# Fitting a minibinder to 7,8-dihydroneopterin aldolase

How can a small protein grip a surface where aromatic rings lie among charged side chains and exposed backbone? Covering a ring is usually favorable, but a polar group stripped of its water needs a new partner. This site on 7,8-dihydroneopterin aldolase, from a candidate division Zixibacteria bacterium, poses that problem for a 92-residue helical minibinder.

Target sequence: MADKIKVSNMVFYAYHGTSSAERKTGNRFEVDVEVQADLSKAAKSDKLADTISYTRIYHMTNELFSFKKYNLIEKVGYLLADKIMEEFSPEKVTIRIRKKIPPIPGNLDHVEIEIEKP

Starting binder: GNRRLLEAYAAAAEEFKRLRPGEEEFSPEEREARDQALAAYRRFVAVLEENGNFHPDILSLDLNEEEFELLQEYHEALMRAVALLEAREARQ

Structure prediction before any mutation:
């Protein structure tokens, strides 16, 4: 079984969306990143340089939510997955993005996409 | 001190997020200002990563001298971008 690094439930308030309300008032977004890679080298060396930096993953994710504004979270997810694949060349990356729906009688908690690469 | 800069930065960053347009809607001047703020952000977080200085709540960071100076540069770049975006909003 391949090892994984999981950065779970990164929370951002951001303005991605297609509707005027979303783009003006924003939504809470929750992001999970899972990176599948062999962690044994880092386990032997005890050196940060030999693993995949989860703080770097956090900052890469934050770039997309703080400096960019897109219509679709699918676009955000694909861009994030592509950036992680390019930077770390992991065996696999899985991205989940949840857009939280306000707790008014709208009948659902969130919409979630899940993207896997390769 | 550190706290005042961190609070000023957090306010500017939130205002930038609120005001910025979609990727295709930036004027060339606004896009350049955003790109300069992003470059400053990248320099700042690269040093944080190198130093192992991480907290998702920016107000909880304890900055050394180099980190503080880079945050000042980032905050200044954010303020320039915010000023341009505020001018766009005033024209509407």
């Amino acid at each position: 079984m391949a090892d994984k690094i999981k950065v779970s439930n990164m929370v951002f308030y951001a303005y991605h969306g297609t509707s005027s309300a979303e783009r003006k008032t924003g939504n809470r977004f929750e992001v999970d990143v899972e990176v599948q890679a062999d962690l044994s080298k880092a386990a032997k060396s005890d050196k940060l340089a030999d693993t995949i930096s989860y703080t770097r993953i956090y900052h890469m994710t934050n770039e997309l939510f703080s400096f960019k504004k897109y219509n679709l979270i699918e676009k955000v997810g694909y861009l994030l997955a592509d950036k992680i694949m390019e930077e770390f060349s992991p065996e696999k990356v899985t991205i989940r993005i949840r857009k939280k729906i306000p707790p008014i009688p709208g009948n659902l908690d969130h919409v979630e996409i899940e993207i896997e690469k390769p | 001190g550190n706290r005042r800069l961190l609070e000023a930065y957090a306010a500017a960053a939130e205002e930038f997020k609120r005001l910025r347009p979609g990727e295709e809607e930036f004027s060339p001047e606004e896009r350049e200002a955003r790109d300069q703020a992003l470059a400053a952000y990248r320099r700042f977080v690269a040093v944080l990563e190198e130093n192992g200085n991480f907290h998702p709540d920016i107000l909880s960071l304890d900055l050394n001298e180099e980190e503080f100076e880079l945050l000042q540069e980032y905050h200044e770049a954010l303020m320039r971008a915010v000023a341009l975006l505020e001018a766009r909003e005033a024209r509407q």

All structures and outcomes described here are computed predictions, not experimental results. Each variant is made from, and compared with, the best design so far.

## R20K

Binder Arg20, in the loop after helix 1, lies against target Phe67, Lys68 and Lys69 and hydrogen-bonds to the backbone of Ser66 and Lys68. The R20K variant shows better predicted binding and is carried forward. Lysine gives up those bonds but keeps the packing and a main-chain bond to Lys69, suggesting that a slimmer side chain fits better.

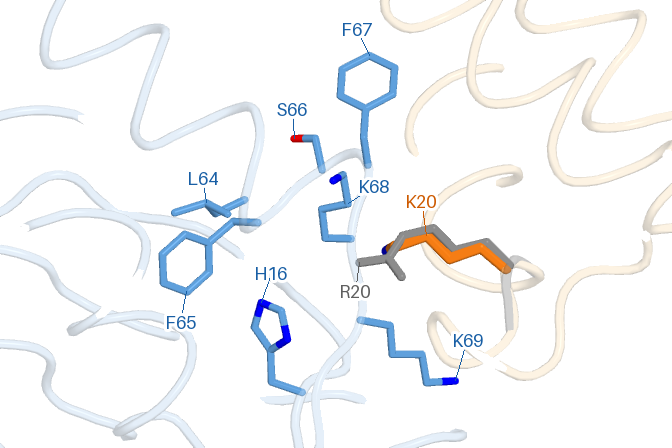
R20K beside target Phe67, Lys68 and Lys69, with the old side chain gray, the new one orange and target residues blue. These views use one predicted model apiece and draw its polar contacts as dashes; the text follows the consensus of the predictions, so the two can differ.

## G22D

Gly22, in the same binder loop, grazes target Arg23 and Lys69. G22D is likely a setback. Aspartate forms a salt bridge with target Arg23, but binder Glu23 loses its packing against target Lys68 and Tyr70, perhaps because the loop shifts.

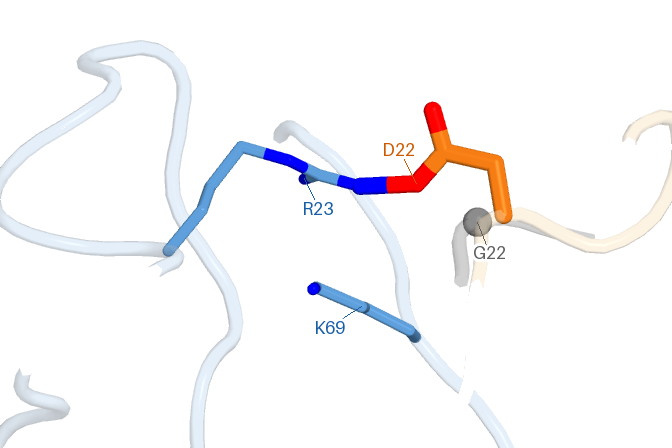
G22D with target Arg23 and Lys69.

## E49R

Glu49, on binder helix 2, rests against target Arg56 and His59. When E49R is modeled, the complex is destabilized. The new arginine contacts only Arg56, where like charges probably repel.

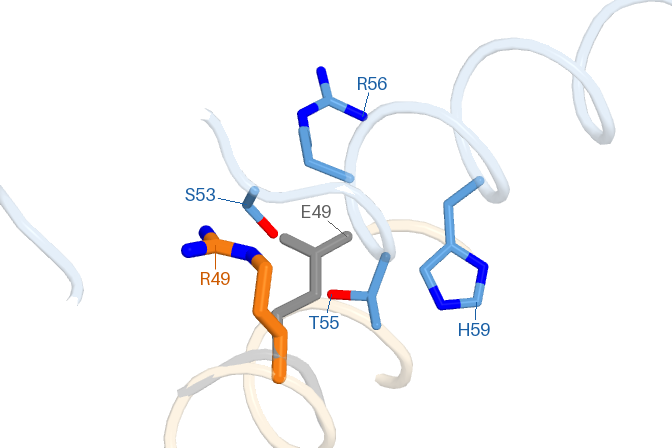
E49R with target Arg56 and His59.

## F16N/Y41D

Binder Phe16 (helix 1) and Tyr41 (helix 2) both touch target Phe67, and the tyrosine also hydrogen-bonds to target His59 and Asn62. When introduced into this binder, F16N/Y41D is predicted to impair binding severely. The binder can no longer be placed reliably. Losing aromatic cover for Phe67 is a plausible cause, though the two effects cannot be separated.

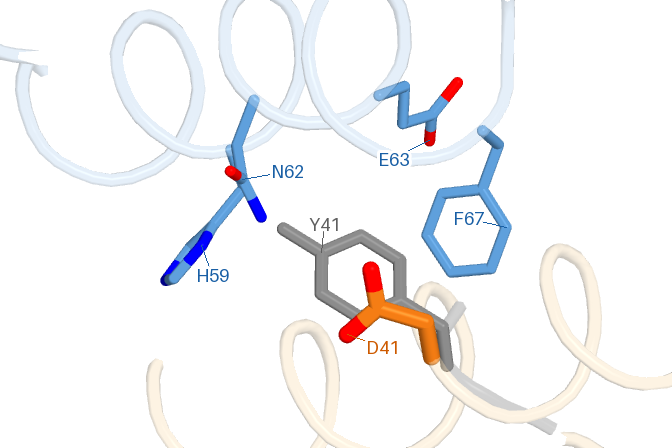
Y41D laid onto the earlier design's pose, with target His59, Asn62, Glu63 and Phe67.

## K20M/S60E

Binder Lys20 lies along target Phe67 through Lys69, while Ser60, in another binder loop, makes no lasting contact. The K20M/S60E variant shows better predicted binding and becomes the best design so far. Met20 still touches Phe67 and Lys68 and keeps the main-chain bond to Lys69, and binder Glu25 gains a salt bridge to target Arg23. An uncharged chain may suit this lysine-rich patch, but Glu60 could contribute despite lacking a steady contact.

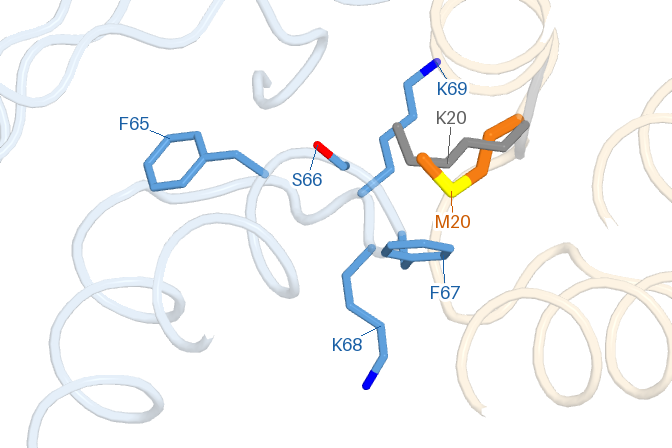
K20M with target Phe67, Lys68 and Lys69.

## L6K/G22Q

Binder Leu6, on helix 1, has no regular target partner, and Gly22 only skims the surface. L6K/G22Q is likely a wash and is not kept. Lys6 remains unengaged, while Gln22 meets target Arg23, Lys69 and Tyr70 and hydrogen-bonds to Asn71. Loss of the binder's Glu25 salt bridge may offset these gains.

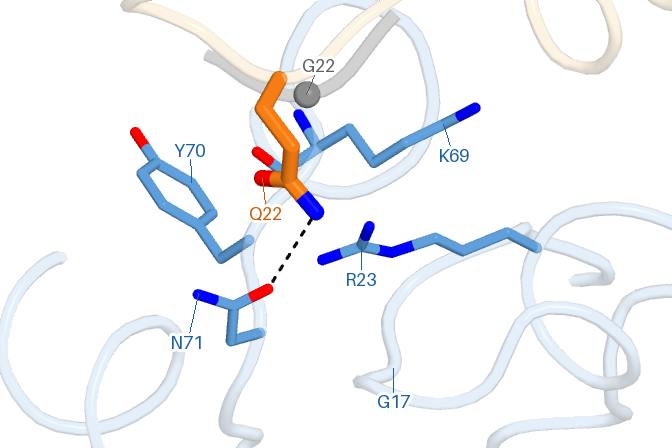
G22Q with target Arg23, Lys69, Tyr70 and Asn71.

## P21F

Binder loop residue Pro21 makes only glancing contact with target Arg23 and Lys69. When P21F is modeled, the complex is greatly destabilized. Phenylalanine scarcely reaches Lys69, and neighboring binder Met20 loses its packing and main-chain bond. The rigid proline probably holds that neighbor in place.

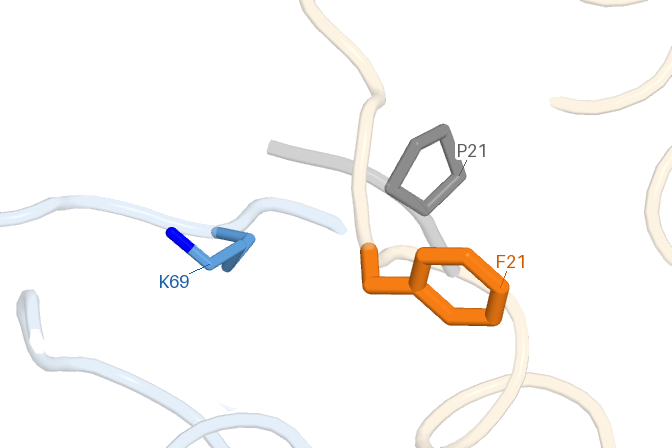
P21F with target Lys69.

## A37N

Ala37, on binder helix 2, sits at the fringe of target Phe67. In this binder, A37N has no appreciable effect on predicted binding, so alanine stays. Asparagine touches the ring more fully, but a polar amide may gain little there.

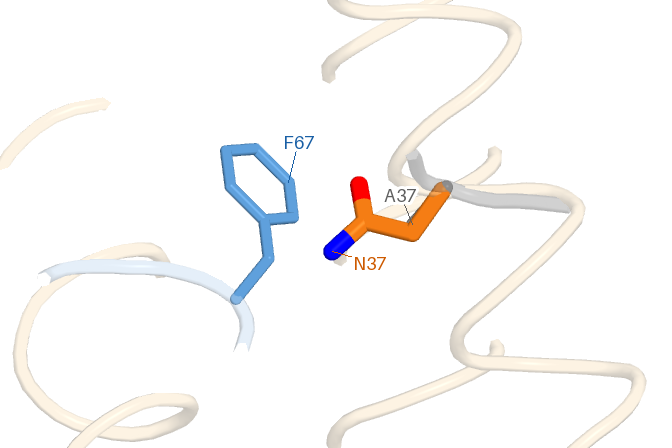
A37N with target Phe67.

## E23P

Binder loop residue Glu23 leans on target Tyr70 and shares a backbone-to-backbone hydrogen bond with Lys69. The E23P variant shows poorer predicted binding. Both interactions fade, plausibly because proline lacks an amide hydrogen and restricts the loop's shape.

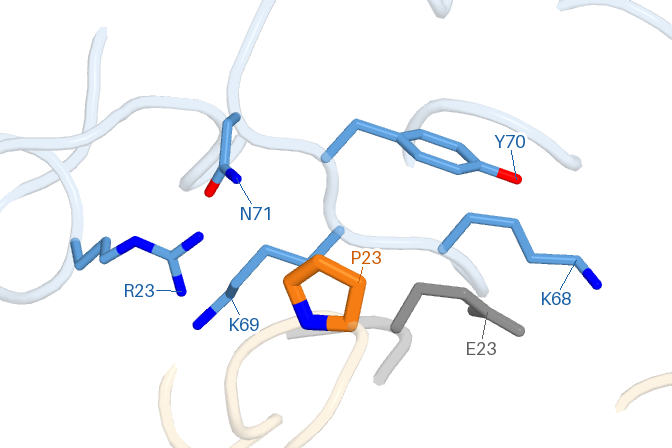
E23P with target Lys69, Tyr70 and Asn71.

## R34E/V45Q

On binder helix 2, Arg34 touches target Phe67 and Lys68 and hydrogen-bonds to the Phe67 backbone, while Val45 meets target His59. R34E/V45Q is likely a major setback. Glu34 forms a salt bridge with Lys68 and Gln45 hydrogen-bonds to His59. These apparently fail to repay lost contacts with target Phe67, Arg56 and Thr55.

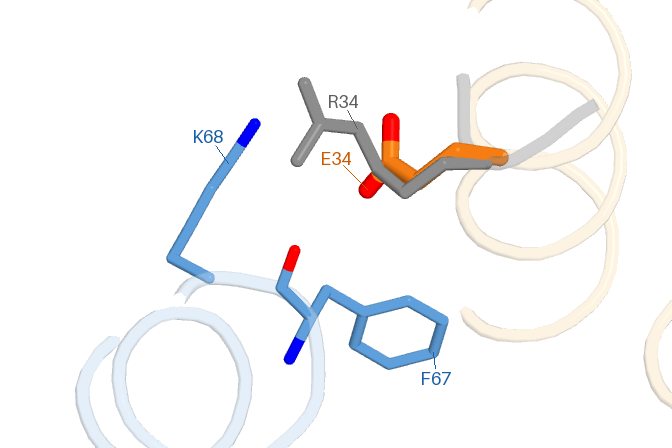
The R34E replacement of R34E/V45Q, with target Phe67 and Lys68.

## L38F

Leu38, on binder helix 2, nestles against target Glu63 and Phe67. When L38F is modeled, the complex is strongly destabilized. Phenylalanine keeps both partners, but binder Glu23 and Glu25 lose their hold on the target. The larger ring may disturb the seating of their loop.

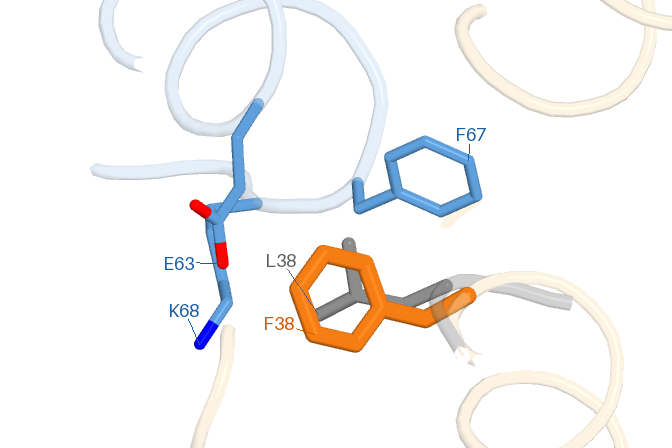
L38F with target Glu63, Phe67 and Lys68.

## M20Y

Binder Met20 lies against target Phe67 and Lys68. Introducing M20Y is predicted to impair binding greatly. Tyrosine adds contact with target Lys69 and a hydrogen bond to the Phe67 backbone, yet binder Glu23 and Glu25 lose their interactions. As with arginine, a broad, flat group may fit poorly here.

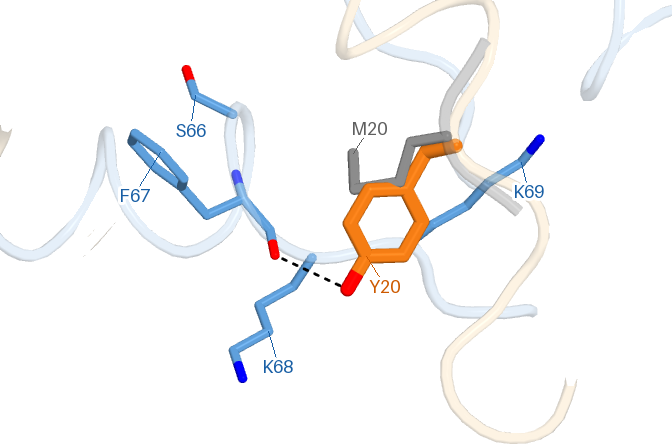
M20Y with target Phe67, Lys68 and Lys69.

## R18L/Y41K

Binder Arg18, on helix 1, touches target Tyr15, while binder Tyr41 spans target His59, Asn62, Glu63 and Phe67. The R18L/Y41K variant shows much poorer predicted binding. Leu18 keeps Tyr15 and adds target Lys24, but Lys41 retains only Asn62 and Phe67. Lysine probably cannot fill the ring's place, although either replacement could be costly.

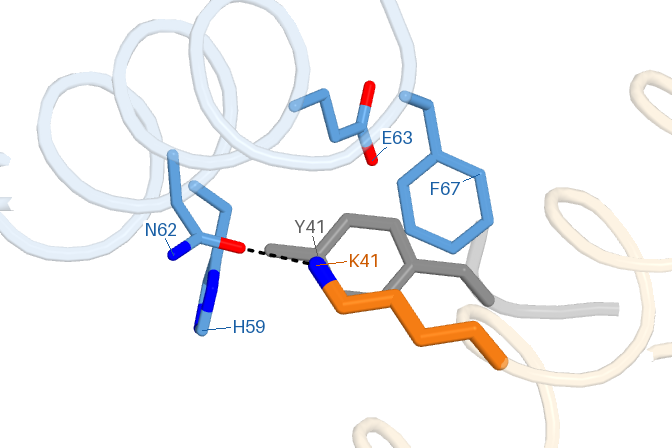
Y41K with target His59, Asn62, Glu63 and Phe67.

## R34E

Binder Arg34, which holds target Phe67 while lying near the like charge of Lys68, is now replaced alone. R34E is likely a setback. Glutamate pairs with Lys68 but releases Phe67, apparently a poor trade. The loss is smaller than with R34E/V45Q, suggesting that V45Q adds a cost in that pair.

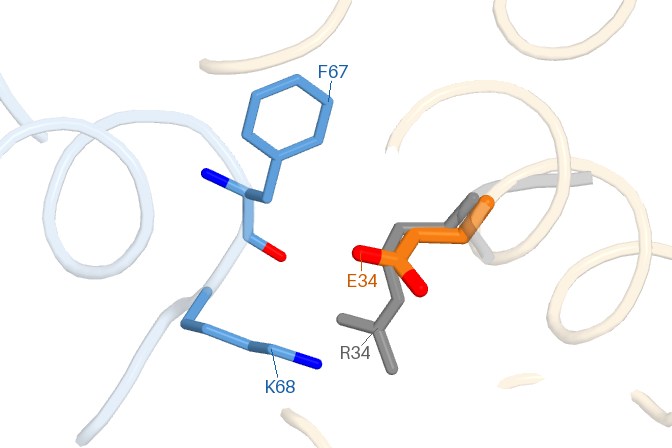
R34E with target Phe67 and Lys68.

## R18L

Binder Arg18, which rests on target Tyr15, is also replaced alone. When R18L is modeled, the complex is destabilized. Leucine touches target Tyr15 and Lys24, but the binder's Glu25 salt bridge disappears, which may explain the decline. The larger loss with R18L/Y41K suggests that Y41K does additional harm.

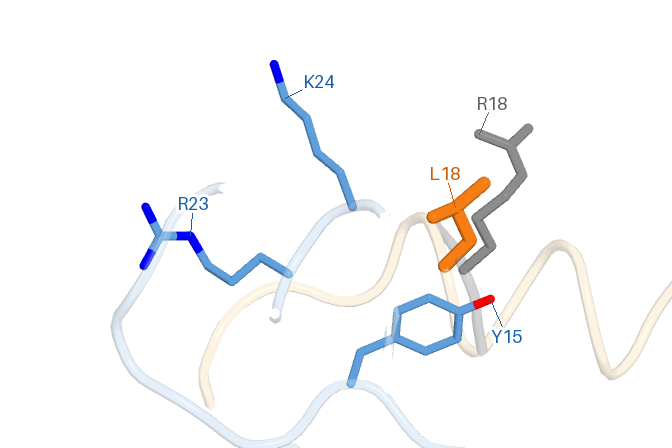
R18L with target Tyr15, Arg23 and Lys24.

## K17Q/A37D

Binder Lys17, on helix 1, touches target Tyr15 and Ser66 and hydrogen-bonds to the Tyr13 backbone, while binder Ala37 borders target Phe67. Introduced together, these replacements are predicted to impair binding. Gln17 keeps the packing but loses the bond, and Asp37 sets a charge against the Phe67 ring. Either could be responsible.

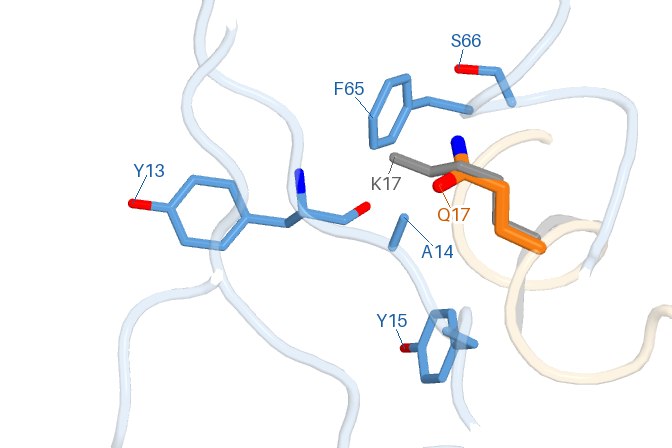
K17Q with target Tyr13, Tyr15 and Ser66.

## R34F

Binder Arg34 offers target Phe67 both packing and a hydrogen bond. The R34F variant shows poorer predicted binding. Phenylalanine preserves only the packing, and binder Glu23 and Glu25 lose their contacts. Like glutamate, its side chain cannot donate a hydrogen bond, which may explain why both fall short.

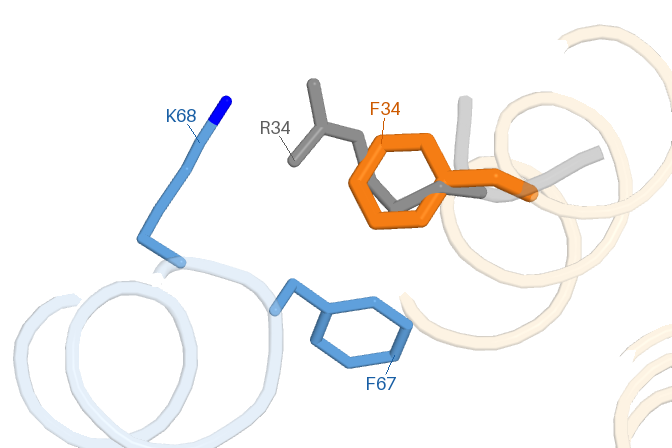
R34F with target Phe67 and Lys68.

## What this target wants from a binder

The best design overall comes from the K20M/S60E variant. It differs from the start by R20M/S60E, has a confidently modeled interface, and is predicted to bind far better.

Final binder: GNRRLLEAYAAAAEEFKRLMPGEEEFSPEEREARDQALAAYRRFVAVLEENGNFHPDILELDLNEEEFELLQEYHEALMRAVALLEAREARQ

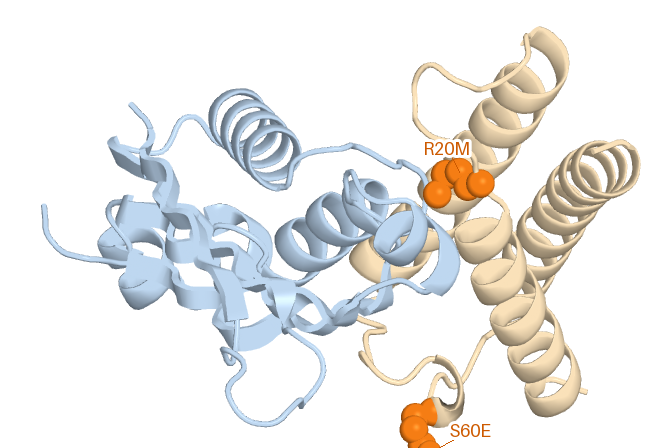
The final complex, with the target pale blue, the binder pale orange and the R20M/S60E side chains as orange spheres.

The predictions favor a binder that surrounds target Phe67, here with Phe16, Met20, Arg34, Leu38, Tyr41 and the untested Tyr74. On the binder, they favor a slender, flexible chain at 20, arginine's hydrogen bond at 34, leucine over a bulkier ring at 38, and keeping the aromatic pair at 16 and 41, although Phe16 is never changed alone.

Around this center, they favor retaining binder Pro21 and Glu23, which appear to seat the loop along target Lys69. Binder Lys17 and Arg18 are best left against target Tyr15, and binder Val45 and acidic Glu49 against the helix bearing target Arg56 and His59, though evidence for 17 and 45 comes only from paired replacements.

The predictions disfavor aromatic rings at binder positions 20, 21, 34 and 38, aspartate at 22, and charge reversal at 34 or 49. A new salt bridge or hydrogen bond is not expected to help here if it displaces existing packing and backbone contacts.